Client: The target is Curlin: MIRLSLSAAIVALAGFTPVASASANDFRIEQFGWANSSGGSQHGYRNRMRVHQDGRYNTSVGEQRGKRNLSVVGQNGRGNFGATYQTGKRNAAGIGQFGSNHTTILTQDGNGNIAAGVQVGHGCDANVAQRGRGNVAAIVQACD

The starting minibinder is: SYILFIDITLIDKEGNITPIKIEEEVEEEGAVVFAREFKRFMPYALEMRRRGFSKVLILIRKPPN

A model of the two together, with the target as the first chain:
């Protein structure tokens, strides 16, 4: 019977480190559906990255350089693109995309910066760049 | 405490833009404040979309220290 769920999880692993060391970075990927792609790199200590993709043709890219950076990307739908680029210490980035053809790029260079974006509907675009210390930005978008 | 800036942009299906600016004094720091504000403004954005706005943008920001 080939009517079984098409939710076979495909883990596209690029550039993660083992979890079990004292300097360990943590990279978790959950993929449900079809043709989702996730990749990234972690350089340094105690960086955490989580990716959850549910749907089709969703792409996530995560890069962390430094210490104790947090990145969370959730994509639910089709053709969404989310990218987080973090350099420094204790930066936090979050992307939530629900629907289709959303793009969010969060770039953080410094310490203690917080950036988050949530998009619903079709074709929302967000680009956030933070440089320095203690900057906070959050975006909520609903597009048709 | 500090001032949290909330910039709302509503764009209707004809492309007309309605800007709304809110300033809110808050005492909490960091991600706690922003998680709370996300929970507050997500339903608002969805409701504005239901009412026929083609795009709803809500920017929640704090000036640097």
């Amino acid at each position: 019977m080939i009517r079984l769920s098409l939710s076979a999880a495909i883990v596209a692993l690029a550039g993660f480190t083992p979890v079990a060391s004292a300097s360990a970075n943590d990279f978790r990927i959950e993929q449900f559906g079809w043709a989702n792609s996730s990749g990234g790199s972690q350089h340094g200590y105690r960086n955490r990255m989580r990716v959850h993709q549910d749907g089709r043709y969703n792409t996530s890219v995560g890069e962390q350089r430094g210490k104790r950076n947090l990145s969370v990307v959730g994509q639910n739908g089709r053709g969404n693109f989310g990218a987080t680029y973090q350099t420094g210490k204790r930066n936090a980035a979050g992307i939530g995309q629900f629907g289709s053809n959303h793009t969010t790029i969060l770039t953080q260079d410094g310490n203690g910066n917080i950036a988050a974006g949530v998009q619903v509907g079709h074709g929302c675009d967000a680009n956030v760049a933070q440089r320095g210390r203690g900057n906070v930005a959050a975006i909520v978008q609903a597009c048709d | 405490s500090y001032i949290l800036f909330i910039d709302i942009t509503l764009i209707d299906k004809e492309g007309n833009i309605t800007p709304i600016k809110i300033e809110e004094e808050v005492e909490e720091e960091g991600a706690v404040v922003f998680a709370r504000e996300f929970k507050r403004f997500m339903p608002y954005a969805l409701e504005m979309r239901r009412r026929g706005f083609s795009k709803v943008l809500i920017l929640i920001r704090k000036p640097p220290n």

Consultant: All structures and binding outcomes here come from computational prediction, not measurement.

Client: What does leucine in place of binder Phe34, on the helix, do?

Consultant: It is predicted to improve binding and becomes the running best. Phenylalanine rests against target Val136 and Ala138; leucine keeps Ala138 and trades Val136 for Ile114 and Ala116. A smaller hydrophobic group probably fits this surface better.

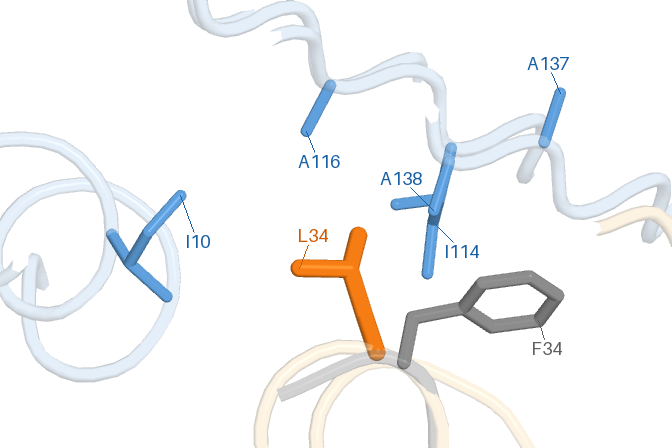
Leucine (orange) in place of Phe34 (gray), with target Ile114, Ala116 and Ala138 (blue). In every panel, a dashed line is a polar contact in that particular model; the text goes by what most predictions agree on, which may be fewer bonds.

Client: And lysine in place of Leu34, glutamate in place of Leu46 and serine in place of Lys62?

Consultant: Predicted binding is far weaker, and the mutant cannot be placed reliably. Charge may be costly in the nonpolar patch under binder Leu34, but the substitutions also remove Lys62, which meets target Gly134 and Val136, and the peripheral Leu46.

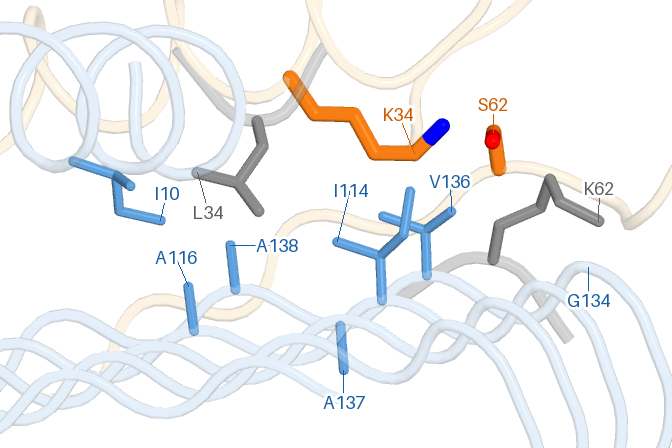
Lysine in place of Leu34 and serine in place of Lys62, with target Ile114, Gly134 and Val136.

Client: What about serine in place of Phe41, on the helix?

Consultant: It is predicted to impair binding. The ring only grazes target Val140, yet without it the binding geometry is uncertain. That light contact hardly explains the result.

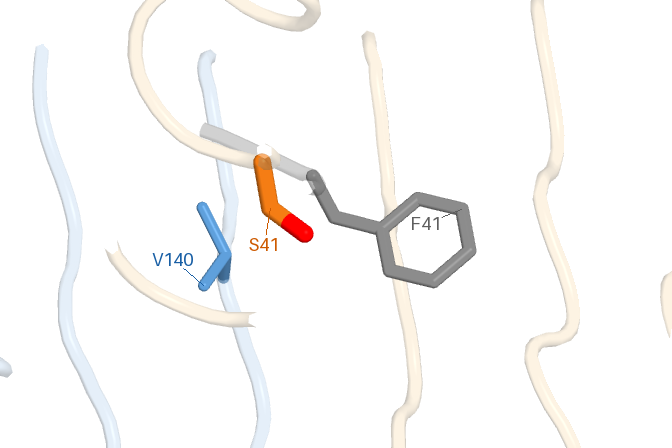
Serine in place of Phe41, with target Val140.

Client: Suppose that same serine comes with isoleucine in place of both Phe38 and Lys62?

Consultant: Predicted binding is stronger, and all three join the running best. Binder Ile38 covers less than phenylalanine, keeping target Ala138 and Val140, while Ser41 also meets that valine. Binder Ile62 keeps the backbone hydrogen bond to target Val136 but loses the bond to Gly134. Since serine alone is unfavorable, its effect seems to depend on the accompanying substitutions.

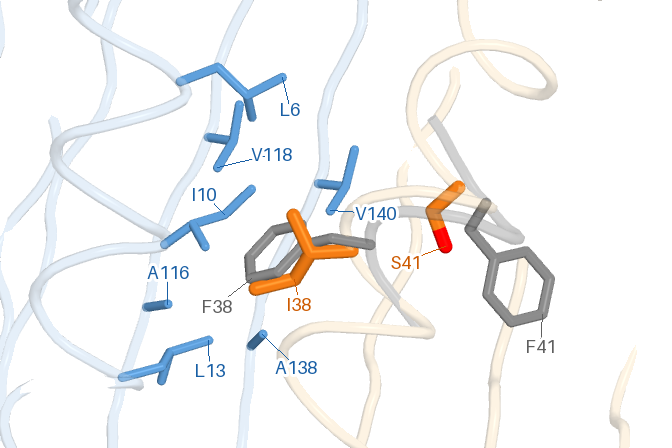
Isoleucine in place of Phe38 and serine in place of Phe41, with target Ala138 and Val140.

Client: How does threonine in place of Lys55 fare?

Consultant: Predicted binding weakens. On the binder strand that pairs with Curlin, lysine lies against target Cys143. Threonine only skims Ala142 and Cys143, perhaps lacking the reach.

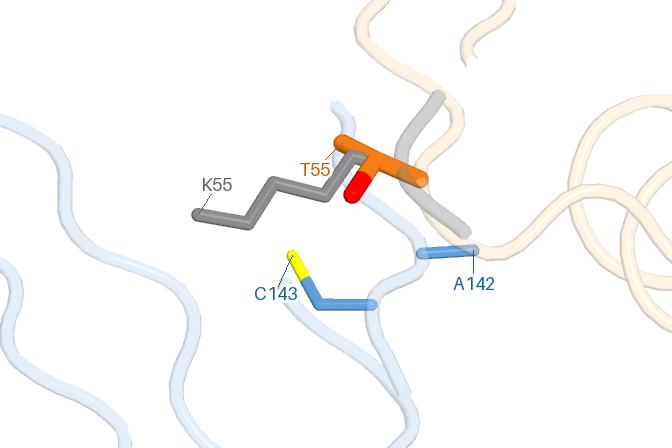
Threonine in place of Lys55, with target Ala142 and Cys143.

Client: And leucine in place of both Arg49 and Lys55, with glycine in place of Val56?

Consultant: This mutant is predicted to impair binding severely, leaving no dependable arrangement. Binder Arg49 forms a salt bridge with target Asp144, which leucine cannot. Glycine may also loosen the strand where Val56 pairs with target Ala142, though the effects cannot be separated.

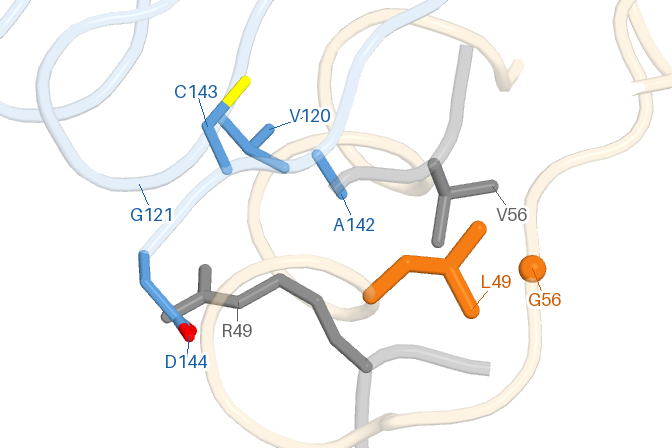
Leucine in place of Arg49 and glycine in place of Val56, with target Ala142, Cys143 and Asp144.

Client: What happens with glutamate in place of Ala31, early in the helix?

Consultant: Predicted binding is much weaker. Alanine brushes target Leu13 and Ile114, whereas glutamate presses against Ile114, probably putting unwelcome bulk and charge beside a hydrophobic side chain.

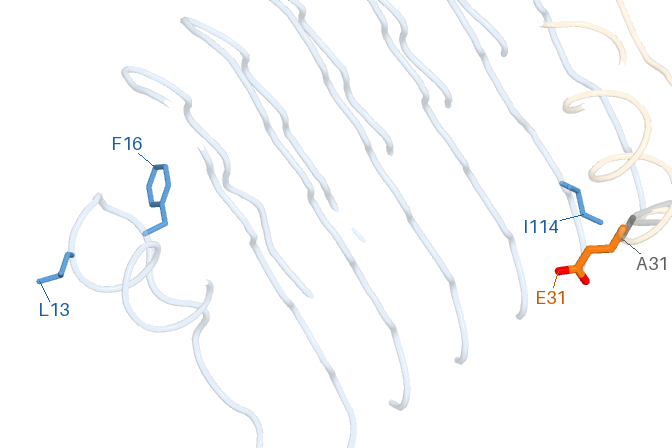
Glutamate in place of Ala31, with target Leu13, Phe16 and Ile114.

Client: One helical turn along, what about leucine in place of Ala35?

Consultant: It is predicted to impair binding. Alanine's faint contact with target Leu13 gives way to nothing persistent, and binder Leu46 leaves target Val120. The added bulk may shift the helix.

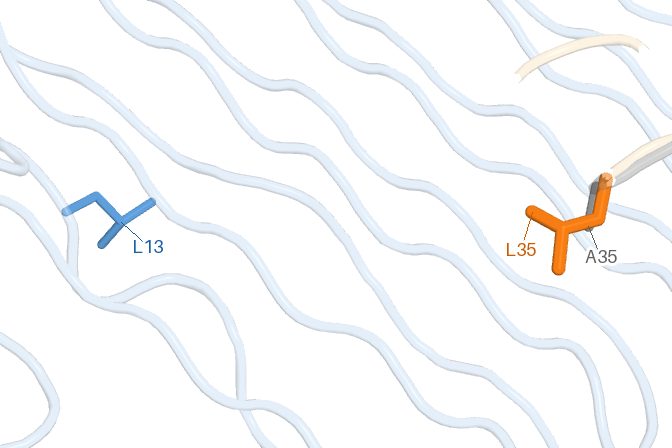
Leucine in place of Ala35, with target Leu13.

Client: And isoleucine in place of both Leu34 and Leu59, plus glutamate in place of Arg49?

Consultant: Together they weaken predicted binding. Binder Glu49 loses the salt bridge to target Asp144, which it may repel, and the hydrogen bond to Cys143. Binder Ile34 loses target Ala137, while position 59 stays marginal. No single cause is isolated.

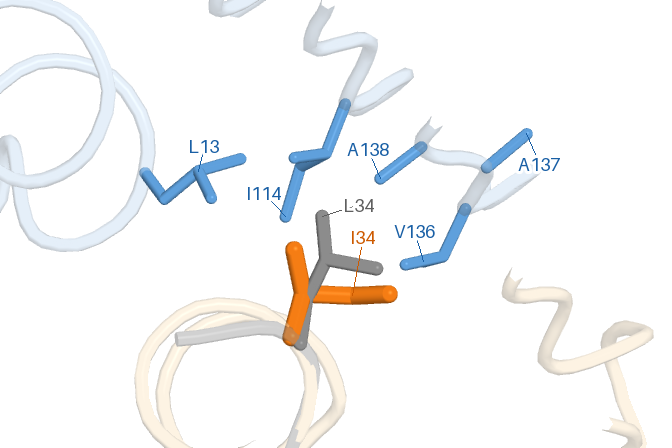
Isoleucine in place of Leu34, with target Leu13, Val136, Ala137 and Ala138.

Client: What does leucine in place of Ala31 do?

Consultant: Predicted binding is weaker, although leucine rests on target Ile114. With glutamate also unfavorable, this suggests the position needs something small, and that charge adds a further penalty.

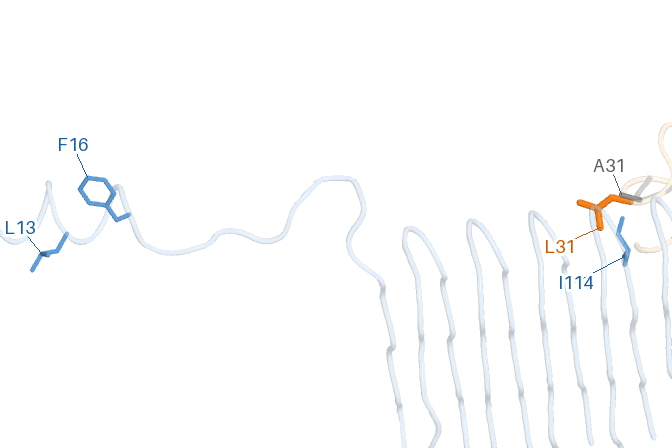
Leucine in place of Ala31, with target Leu13, Phe16 and Ile114.

Client: And leucine in place of Ser54, on the pairing strand?

Consultant: That is predicted to impair binding. Both residues touch target Asp144 and share a backbone hydrogen bond with it, so the contacts offer no clear reason.

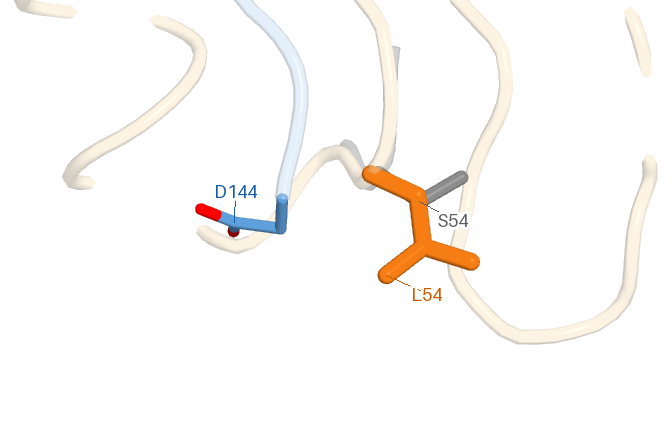
Leucine in place of Ser54, with target Asp144.

Client: How about methionine in place of Ile38?

Consultant: Predicted binding strengthens, making this the running best. Methionine keeps target Ala138 and Val140 and adds Ala116, plausibly because its flexible chain reaches further across the sheet. Elsewhere, binder Met42 gains target Val140, although binder Leu46 and Ile60 lose some packing.

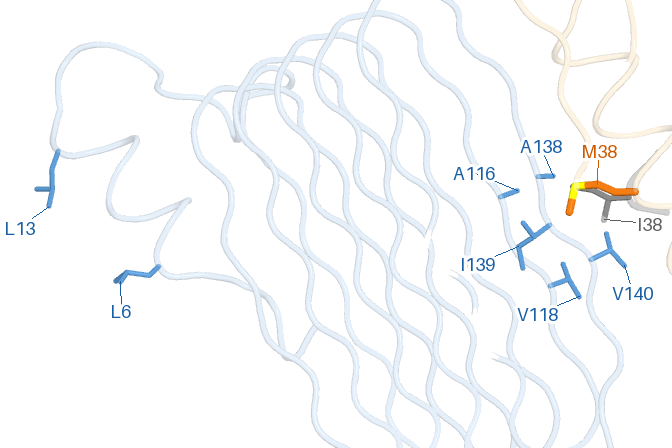
Methionine in place of Ile38, with target Ala116, Ala138 and Val140.

Client: What of aspartate in place of Arg49, arginine in place of Leu59 and tyrosine in place of Arg61?

Consultant: Predicted binding falls sharply, with no trustworthy placement. Binder Arg49 lies along target Ala142 to Asp144, where aspartate could face repulsion. The other two positions have little target contact beforehand, but may contribute.

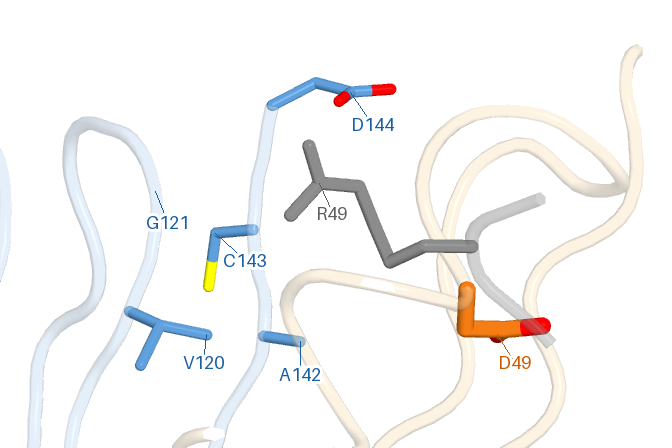
Aspartate in place of Arg49, with target Ala142, Cys143 and Asp144.

Client: And leucine in place of Pro19, proline in place of Ser54 and valine in place of Ile62?

Consultant: This mutant is predicted to impair binding greatly. Binder position 19 stays off the interface, and 54 and 62 keep their backbone bonds to target Asp144 and Val136. The contacts leave so large a loss unexplained, though binder Arg49 no longer rests on target Cys143.

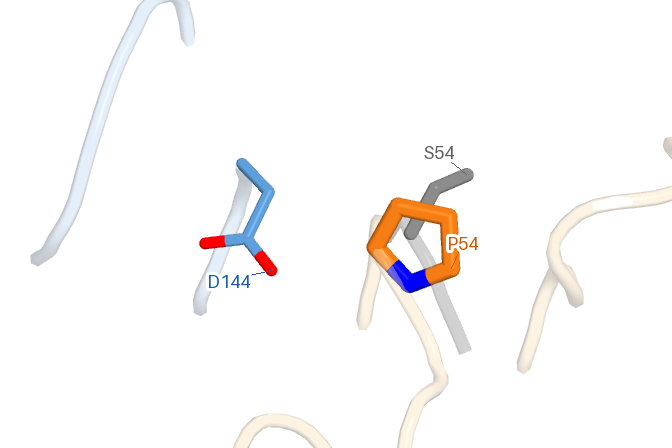
Proline in place of Ser54, with target Asp144.

Client: What if phenylalanine returns in place of Leu34?

Consultant: Predicted binding is far weaker. Leucine now sits on target Val136, Ala137 and Ala138; with the ring, the binder has no well-defined position. This again suggests that leucine's size suits the site.

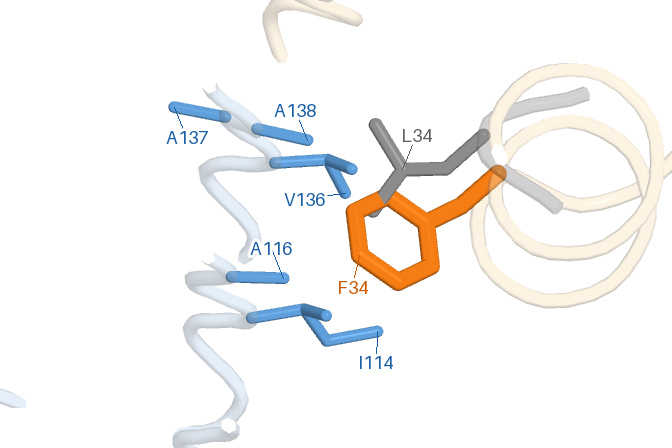
Phenylalanine in place of Leu34, with target Val136, Ala137 and Ala138.

Client: And proline in place of Gly30?

Consultant: It is predicted to improve binding and is carried forward. Glycine scarcely reaches target Val136, while proline's ring settles against it. Proline is often tolerated at the start of a helix and may also stiffen this one.

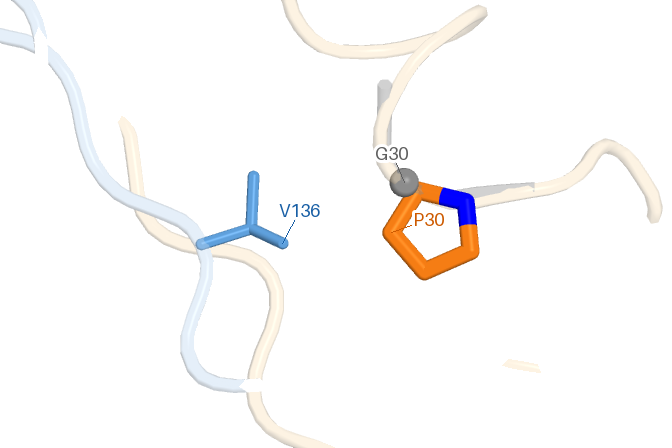
Proline in place of Gly30, with target Val136.

Client: What does threonine in place of Leu57, on the pairing strand, do?

Consultant: Predicted binding is stronger, so it joins the running best. Leucine simply lies against target Gln141; threonine adds a hydrogen bond, probably a better match for that polar amide, although binder Ile58 loses its packing against target Val140.

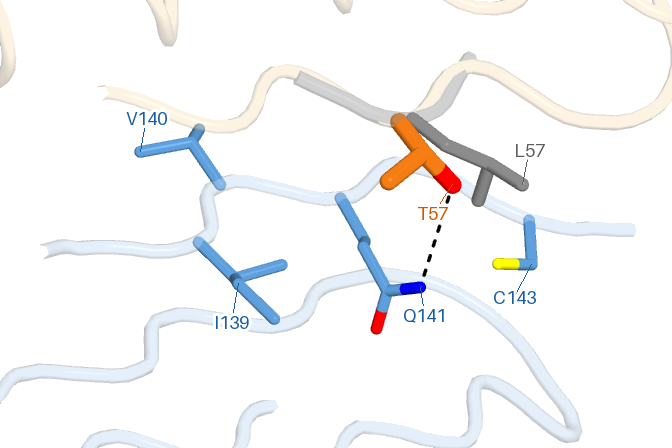
Threonine in place of Leu57, with target Ile139, Val140, Gln141 and Cys143.

Client: Which design is best overall?

Consultant: The one carrying Pro30, Leu34, Met38, Ser41, Thr57 and Ile62. Its predicted binding is far stronger than the starting design's, and its interface is confidently modelled. Its sequence is: SYILFIDITLIDKEGNITPIKIEEEVEEEPAVVLAREMKRSMPYALEMRRRGFSKVTILIRIPPN

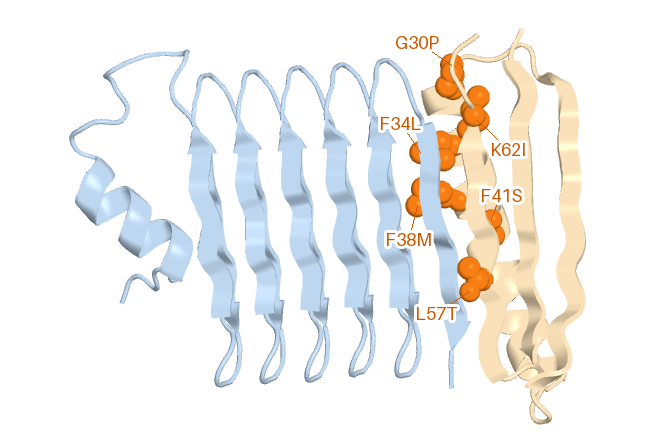
The final complex, with Curlin pale blue, the binder pale orange and side chains differing from the start as orange spheres.

Client: So what does Curlin want from a binder?

Consultant: The predictions favor a strand whose positions 54, 56, 58, 60 and 62 pair backbone to backbone with target Asp144, Ala142, Val140, Ala138 and Val136. Along it, they prefer serine at 54, lysine's long chain at 55 against target Cys143, and threonine at 57 to hydrogen bond with target Gln141.

On the helix, they favor nonpolar side chains sized for the target's alanines and valines: proline at 30, leucine at 34 and methionine at 38, alongside Met42. Binder Arg49 supplies positive charge beside target Asp144. Every mutant replacing it fares worse, though each carries other substitutions. Ser41 and Ile62 are supported only as part of a combination.

The predictions argue against enlarging binder Ala31 or Ala35, especially with negative charge at 31, and against phenylalanine at 34. More tentatively, they discourage charge at 34, acidic residues at 49, and glycine or proline in the pairing strand.